# Substitutions in a minibinder against a bacterial PIN domain protein

The target is a bacterial PIN domain-containing protein, and the sequence used here may be just one domain of it. The site of interest spans strands, loops and helices, mixing hydrophobic side chains with polar and positively charged ones.

Target sequence: MSGRYLLDTNAIINLLKDENASFKFKDKKGVYFVSIITEMELLSFKDITKQDKIKIKKFLPKSCIININKAIKDKTIELRKKKSIKLPDAVICATAMVKNLTLVSDDERLSKIKGLNIVALSDFVD

Starting minibinder: MLSFREEIALKQREITRLEQQLAAAVASGKNNEDRIERIKQRIIAVTQEQEAYEELLDAEEERQQQ

Predicted starting complex, target first:
């Protein structure tokens, strides 16, 4: 499967926990990005170890982290007005929509968002 | 001279073209690992260039609103 993807926070956690899934993911020929909000969530875990930080930084090189620009901020606000969506999820969805990325997420609630291209991680690594 | 908005649009067209090249390289079924990696790195680089122009556009629009 080829294309440009945005991984949500849970997708990253699952890939870091499961070496077989991580291997299948790396074998795919897609280009992968994450929102800066995902980096913040991962690095802010209580009790995070030095080795956890190393794994996260290797998986999330700075070149693949997308910042929140004005367009993403505006789309996030728009999504929050229309739906009962938590702020981190709204940022991630807005990032995918503004940057024309396919979101990789197992959160079925996000599949209902109009204009969002989404695939399940379970289908992606299968 | 292109505006920042025009530069962003040009980068988006380049990304689309690179995505098509990536899909073709993957679909060929040949040992294209080096070519695939080069295309992926180019997509990443153009995405970063686009983000730099997006930051410049945001700053320009902020100044014009003052």
């Amino acid at each position: 499967m080829s294309g440009r993807y945005l991984l949500d926070t849970n997708a990253i956690i699952n890939l870091l926990k499961d070496e077989n899934a991580s291997f299948k993911f790396k074998d795919k020929k897609g280009v992968y990005f994450v929102s800066i909000i995902t980096e913040m969530e991962l690095l802010s875990f209580k009790d995070i170890t030095k080795q956890d930080k190393i794994k996260i930084k290797k998986f999330l090189p700075k070149s693949c982290i997308i910042n929140i620009n004005k367009a993403i901020k505006d789309k996030t606000i728009e999504l929050r007005k229309k739906k009962s969506i938590k702020l981190p999820d709204a940022v991630i969805c807005a990032t995918a929509m503004v940057k024309n990325l396919t979101l990789v997420s197992d959160d079925e609630r996000l599949s209902k968002i109009k204009g969002l291209n989404i695939v399940a991680l379970s289908d992606f690594v299968d | 001279m292109l505006s920042f908005r025009e530069e962003i649009a040009l980068k988006q067209r380049e990304i689309t073209r690179l995505e098509q090249q990536l899909a073709a390289a993957v679909a060929s079924g040949k040992n294209n690992e080096d070519r695939i990696e080069r295309i992926k790195q180019r997509i990443i680089a153009v995405t970063q260039e686009q983000e730099a122009y997006e930051e410049l556009l945001d700053a320009e629009e902020e100044r014009q609103q003052q």

The 66-residue binder meets this site with two helices. Helix 1 lies against the target's Arg4 and Lys29, while helix 2 runs from the target's Val31 and Phe33 past Ile66 to Asn69, Lys70 and Lys99.

All structures and outcomes here are computed predictions, and none has been checked by experiment. Each trial modifies the running best, initially the starting design, and is compared with it.

## Trial 1: Glu54 to Met

The binder's Glu54, on helix 2, hydrogen-bonds to the target's Asn69 and forms a salt bridge with its Lys99. With Met in this position, predicted affinity falls sharply.

The variant cannot be placed reliably on the target. Methionine is uncharged and a poor hydrogen-bond partner, so losing both polar links is a likely cause.

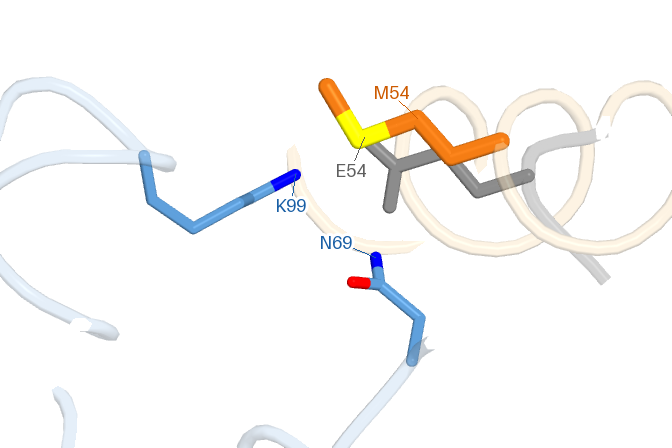
Glu54 to Met, with the old side chain in gray, the new one in orange and the target's Asn69 and Lys99 in blue. Dashes in these pictures mark polar contacts in a single prediction; the discussion ignores those that don't recur across predictions.

## Trial 2: Glu19 to Arg and Glu51 to Asp

Glu19, on binder helix 1, forms a salt bridge with the target's Arg4, and Glu51, on helix 2, rests against the target's Ile66. Following their replacement by Arg and Asp respectively, the binder is predicted to bind far more weakly.

Arg19 still touches Arg4 and hydrogen-bonds to the backbone of the target's Ser2, while Asp51 pairs with the target's Lys99. Trading a salt bridge for two neighboring positive charges looks costly, though this trial alone cannot separate the substitutions.

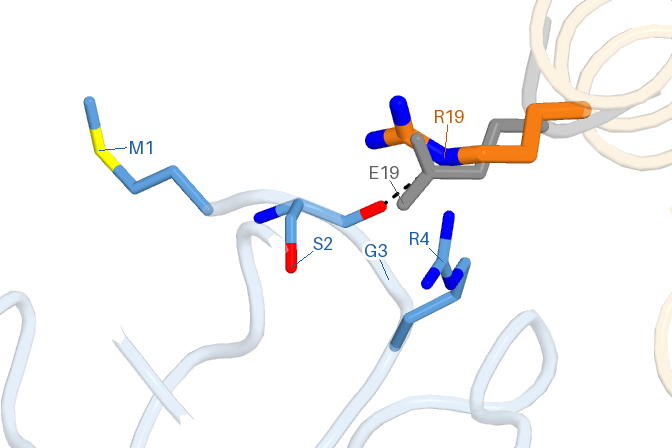
Glu19 to Arg beside the target's Met1, Ser2, Gly3 and Arg4.

## Trial 3: Ile15 to Met

The binder's Ile15, on helix 1, leans on the target's Arg4. The Met15 variant shows greatly reduced predicted binding.

Methionine keeps that contact, but the binder's Gln50 loses its hydrogen bond to the target's Lys99. Stiff, branched isoleucine may brace the interface better than flexible methionine, although the contacts do not readily explain so large a drop.

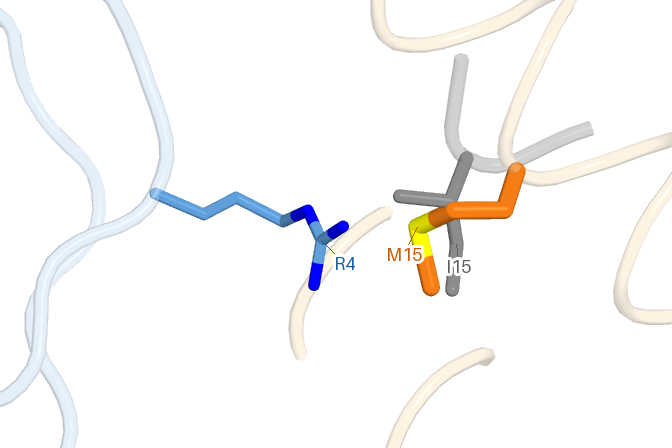
Ile15 to Met next to the target's Arg4.

## Trial 4: Glu51 to Asp

Here the binder's Glu51, which touches the target's Ile66, becomes Asp with no other change. Predicted affinity is compromised.

The shorter acid leaves Ile66 for a salt bridge with the target's Lys99, apparently a poor exchange. The loss is smaller than in trial 2, which suggests that Arg19 does additional harm there.

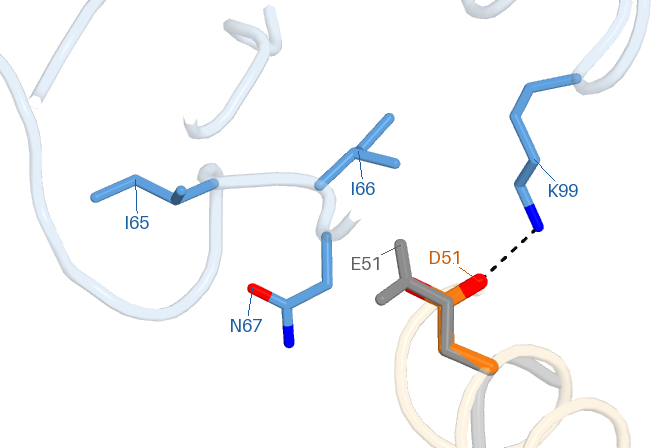
Glu51 to Asp with the target's Ile65, Ile66, Asn67 and Lys99.

## Trial 5: Ala23 to Phe and Val26 to Tyr

On binder helix 1, Ala23 has no consistent contact with the target, and Val26 touches the target's Lys29. When they become Phe and Tyr respectively, affinity is expected to drop steeply.

No dependable binding arrangement emerges. Two aromatic rings may be too bulky for this end of the interface, but neither is tested alone.

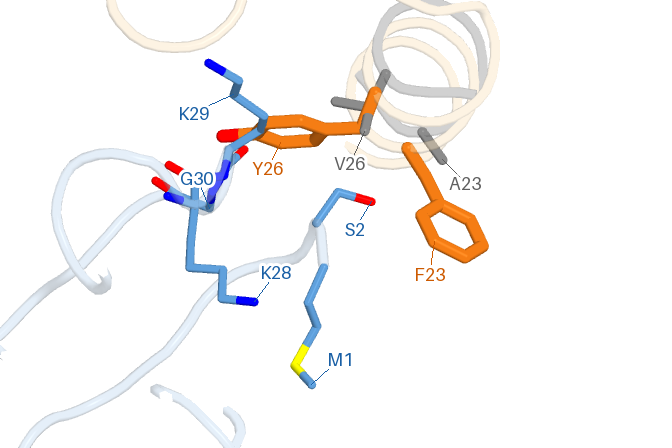
Ala23 to Phe and Val26 to Tyr, overlaid on the earlier design's pose, near the target's Met1, Ser2, Lys28, Lys29 and Gly30.

## Trial 6: Glu51 to Gln

The binder's Glu51, against the target's Ile66, becomes Gln, which has the same length but no charge. Following this substitution, the binder is predicted to bind more strongly, and the variant becomes the running best.

Gln51 hydrogen-bonds to the backbone of the target's Ile65 and Asn67 and nestles against Asn67. The binder's Glu55 also gains a hydrogen bond to Asn67. An amide can donate hydrogen bonds as well as accept them, which probably suits this loop's backbone better than a carboxylate that only accepts.

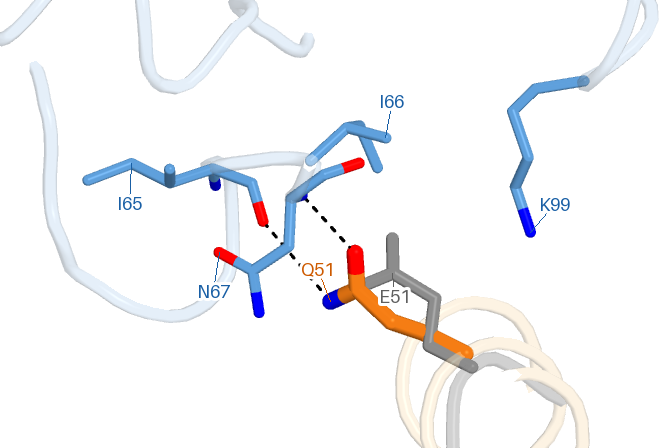
Glu51 to Gln with the target's Ile65, Ile66, Asn67 and Lys99.

## Trial 7: Leu22 to Trp and Asp58 to Glu

Leu22, on binder helix 1, touches the target's Ser2. Asp58, on helix 2, lies against the target's Lys70 and hydrogen-bonds to its backbone. The variant with Trp22 and Glu58 shows much weaker predicted binding.

Trp22 spreads across the target's Met1, Ser2 and Gly3, and Glu58 keeps the Lys70 interactions while also reaching the target's Asn69. However, the binder's Gln51 no longer sits snugly against the target's Asn67. The larger side chains may disturb the fit, but the contacts leave the size of the loss unexplained.

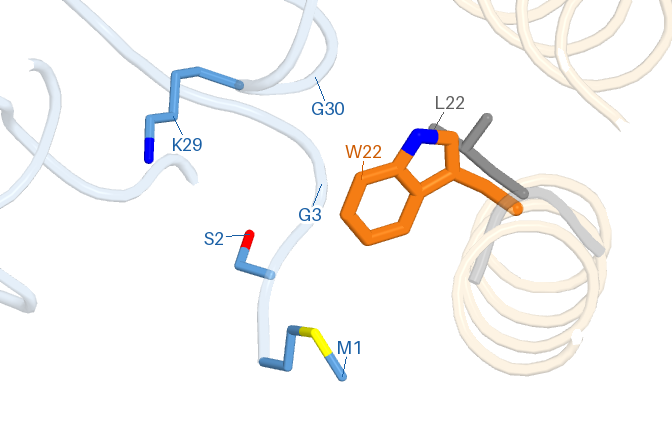
Leu22 to Trp near the target's Met1, Ser2, Gly3, Lys29 and Gly30.

## Trial 8: Ile15 to Asp and Ile43 to Lys

The binder's Ile15 touches the target's Arg4, and Ile43, on helix 2, touches the target's Arg4 and Val31. With Asp at 15 and Lys at 43, predicted affinity is severely compromised.

The variant has no trustworthy position on the target. Both substitutions put a charge where a hydrophobic side chain made contact, and the cost of stripping water from either could be responsible.

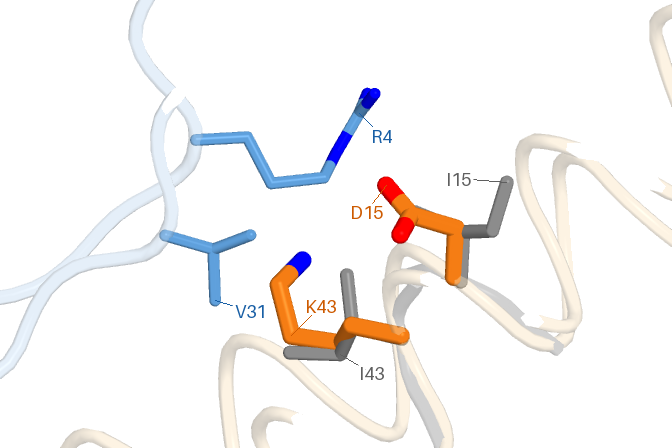
Ile15 to Asp and Ile43 to Lys, overlaid on the earlier design's pose, with the target's Arg4 and Val31.

## Trial 9: Gln51 to Arg

The binder's Gln51 hydrogen-bonds to the target's backbone at Ile65 and Asn67. If it becomes Arg, affinity is expected to decrease greatly.

The modelled complex is too uncertain to reveal new contacts. Arginine may be too long to make the same backbone bonds, and it would bring a positive charge near the target's Lys99.

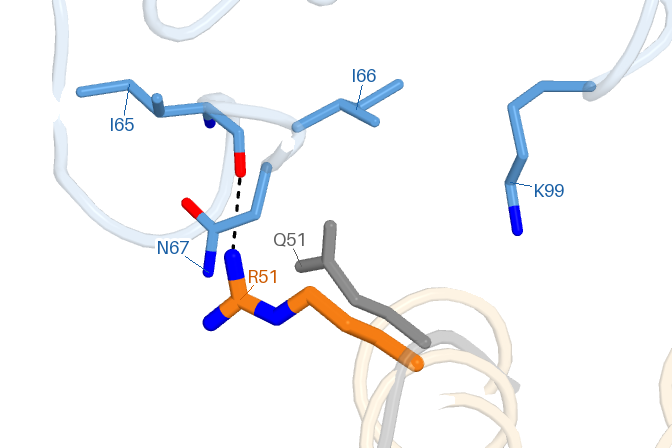
Gln51 to Arg with the target's Ile65, Ile66, Asn67 and Lys99.

## Trial 10: Glu54 to Gln

The binder's Glu54, partner to the target's Asn69 and Lys99, becomes Gln. Following this swap of acid for amide, the binder is predicted to bind more weakly.

Gln54 still touches Asn69, but the hydrogen bond and salt bridge are gone. Together with the Met result, this suggests that position 54 depends on its negative charge.

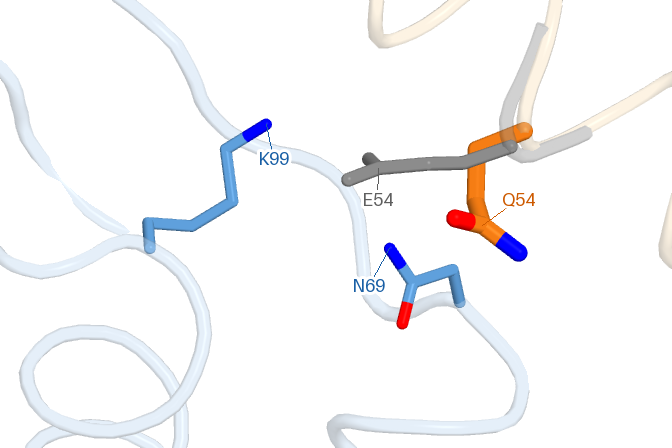
Glu54 to Gln beside the target's Asn69 and Lys99.

## Trial 11: Glu19 to Asp and Lys40 to Arg

The binder's Glu19 pairs with the target's Arg4, and Lys40, on helix 2, lies against the target's Val31. The variant with Asp19 and Arg40 shows improved predicted binding, so both join Gln51 in the running best.

Asp19 preserves the contact and salt bridge with Arg4. Arg40 stays against Val31 and adds a hydrogen bond to the backbone of the target's Gly30. Arginine's longer reach and extra donor groups offer a plausible explanation, but either substitution could account for the gain.

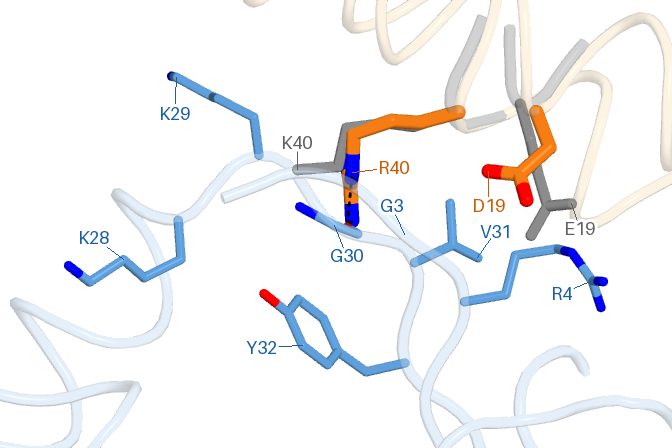
Lys40 to Arg and Glu19 to Asp, with target residues including Arg4, Lys29, Gly30 and Val31.

## Trial 12: Glu33 to Leu and Asp58 to Lys

On binder helix 2, Glu33 forms a salt bridge with the target's Lys29, and Asp58 bonds to the backbone of the target's Lys70. With Leu at 33 and Lys at 58, predicted affinity is heavily compromised.

No convincing bound structure is found. Two acids that face lysines disappear, and one becomes a lysine itself, so a poorer charge match is likely. The share of each is unknown.

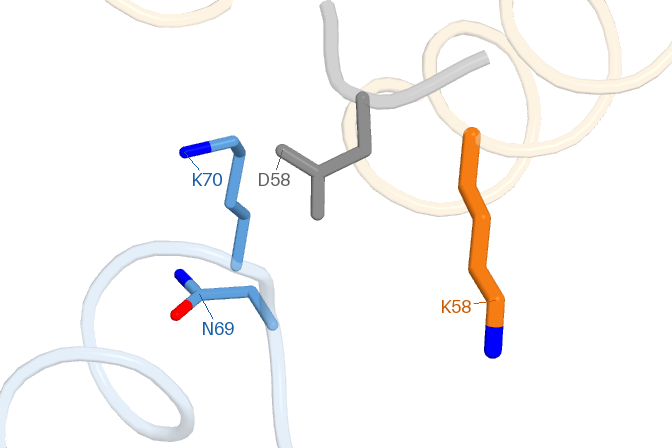
Asp58 to Lys beside the target's Asn69 and Lys70.

## Trial 13: Gln51 to Asp

In the running best, Gln51 bonds to the target's backbone at Ile65 and Asn67 and touches its Ile66 and Asn67. With Asp there instead, affinity is expected to fall a long way.

As in trial 4, Asp51 pairs with the target's Lys99 rather than the loop. The binder also loses the links from Glu33 to the target's Lys29 and from Glu55 to the target's Asn67. Aspartate appears to lack both the reach and the donor group that the loop calls for.

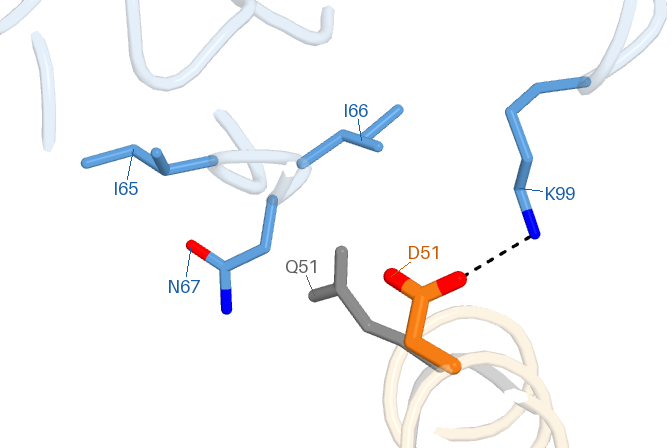
Gln51 to Asp with the target's Ile65, Ile66, Asn67 and Lys99.

## Trial 14: Gln51 to Phe and Asp58 to Leu

The binder's Gln51 bonds to the target's backbone at Ile65 and Asn67, and Asp58 does so at Lys70. Following their replacement by Phe and Leu respectively, the binder is predicted to bind much more weakly.

The whole binder shifts. Phe51 rests on the target's Lys99, and Leu58 only grazes the target's Ala71. The binder's Ile15 and Asp19 both let go of the target's Arg4, while new contacts form with its Met1, Lys28 and Lys29. Neither new side chain can hydrogen-bond, which may leave helix 2 free to slide.

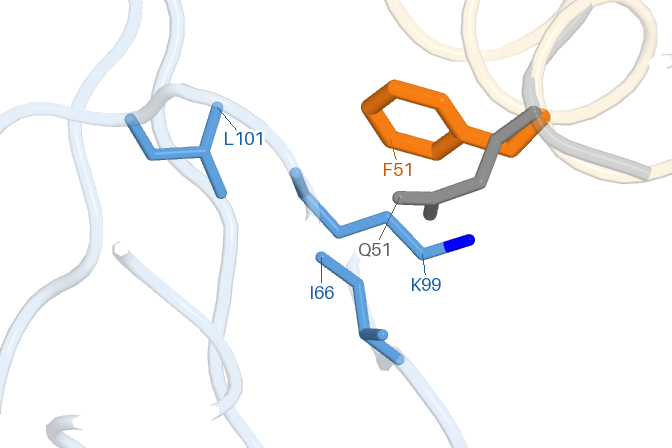
Gln51 to Phe, with the old binder overlaid on the new pose, near the target's Ile66, Lys99 and Leu101.

## Trial 15: Gln51 to Glu

This substitution returns the binder's Gln51, bonded to the target's Ile65 and Asn67, to its starting identity. The Glu51 variant shows reduced predicted binding.

Glu51 touches only the target's Ile66, and the binder's Glu55 loses its bond to Asn67. A new contact between the binder's Ile44 and the target's Cys64 evidently does not compensate. This mirrors trial 6 and strengthens the case for the amide.

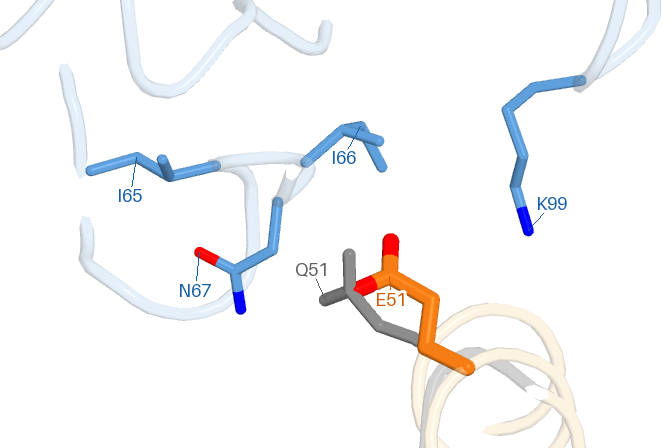
Gln51 to Glu with the target's Ile65, Ile66, Asn67 and Lys99.

## Trial 16: Ile15 to Tyr and Gln51 to Val

The binder's Ile15 leans on the target's Arg4, while Gln51 holds the target's loop from Ile65 to Asn67. With Tyr at 15 and Val at 51, predicted affinity is badly compromised.

Tyr15 keeps the Arg4 contact and hydrogen-bonds to the target's Ser2, and Val51 touches the target's Lys99. New contacts elsewhere include hydrogen bonds from the binder's Thr47 and Gln48 to the target's Arg4 and Ile65 backbone, respectively. But the binder's Asp19 and Glu33 lose their salt bridges. Those losses, with the missing Gln51 bonds, probably outweigh the gains, though neither substitution is isolated.

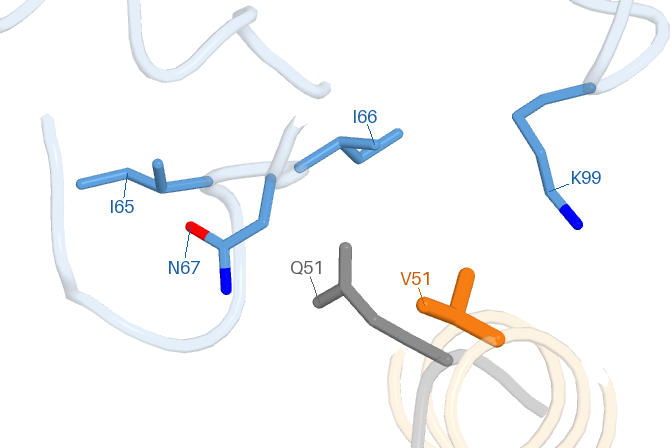
Gln51 to Val with the target's Ile65, Ile66, Asn67 and Lys99.

## The final design

The best design overall comes from trial 11 and carries Glu19 to Asp, Lys40 to Arg and Glu51 to Gln. It is predicted to bind far better than the starting design, and its interface is modelled with confidence.

Final sequence: MLSFREEIALKQREITRLDQQLAAAVASGKNNEDRIERIRQRIIAVTQEQQAYEELLDAEEERQQQ

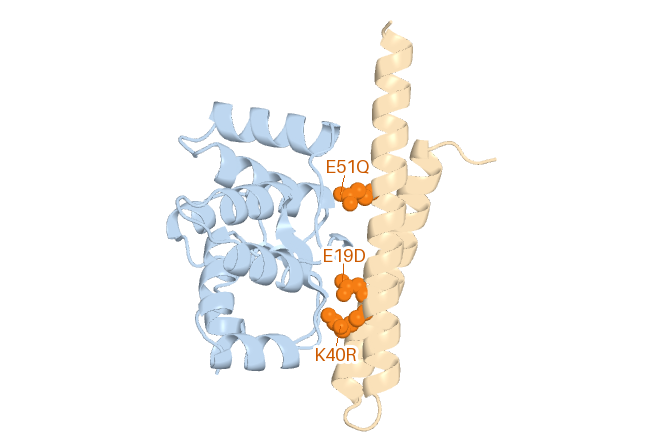
The whole final complex, with the target in pale blue, the binder in pale orange and the side chains that differ from the start as orange spheres.

## What this target wants from a binder

The predictions favor side chains that hydrogen-bond to the target's backbone. The clearest case is Gln at binder position 51, which engages the target's Ile65 and Asn67 and outperforms Glu, Asp and Arg in single substitutions. The binder's Arg40 and Asp58 make backbone bonds at the target's Gly30 and Lys70, though neither position is tested alone.

They also favor acids opposite the target's positive charges. The best evidence is for Glu54 facing the target's Lys99, followed by an acid at 19 facing its Arg4 and, less directly, Glu33 facing its Lys29. Among these polar links, the binder's Ile15, Ile43, Ile44 and Thr47 cover the target's Arg4, Val31 and Phe33 with compact, branched side chains, and at 15 even Met is a poor substitute.

The predictions argue against neutralizing position 54, putting a positive charge at 19, or giving up the backbone bonds at 51 for a salt bridge. The paired substitutions more tentatively discourage charges in place of the contacting isoleucines and bulky aromatics along helix 1, even when those rings add contacts.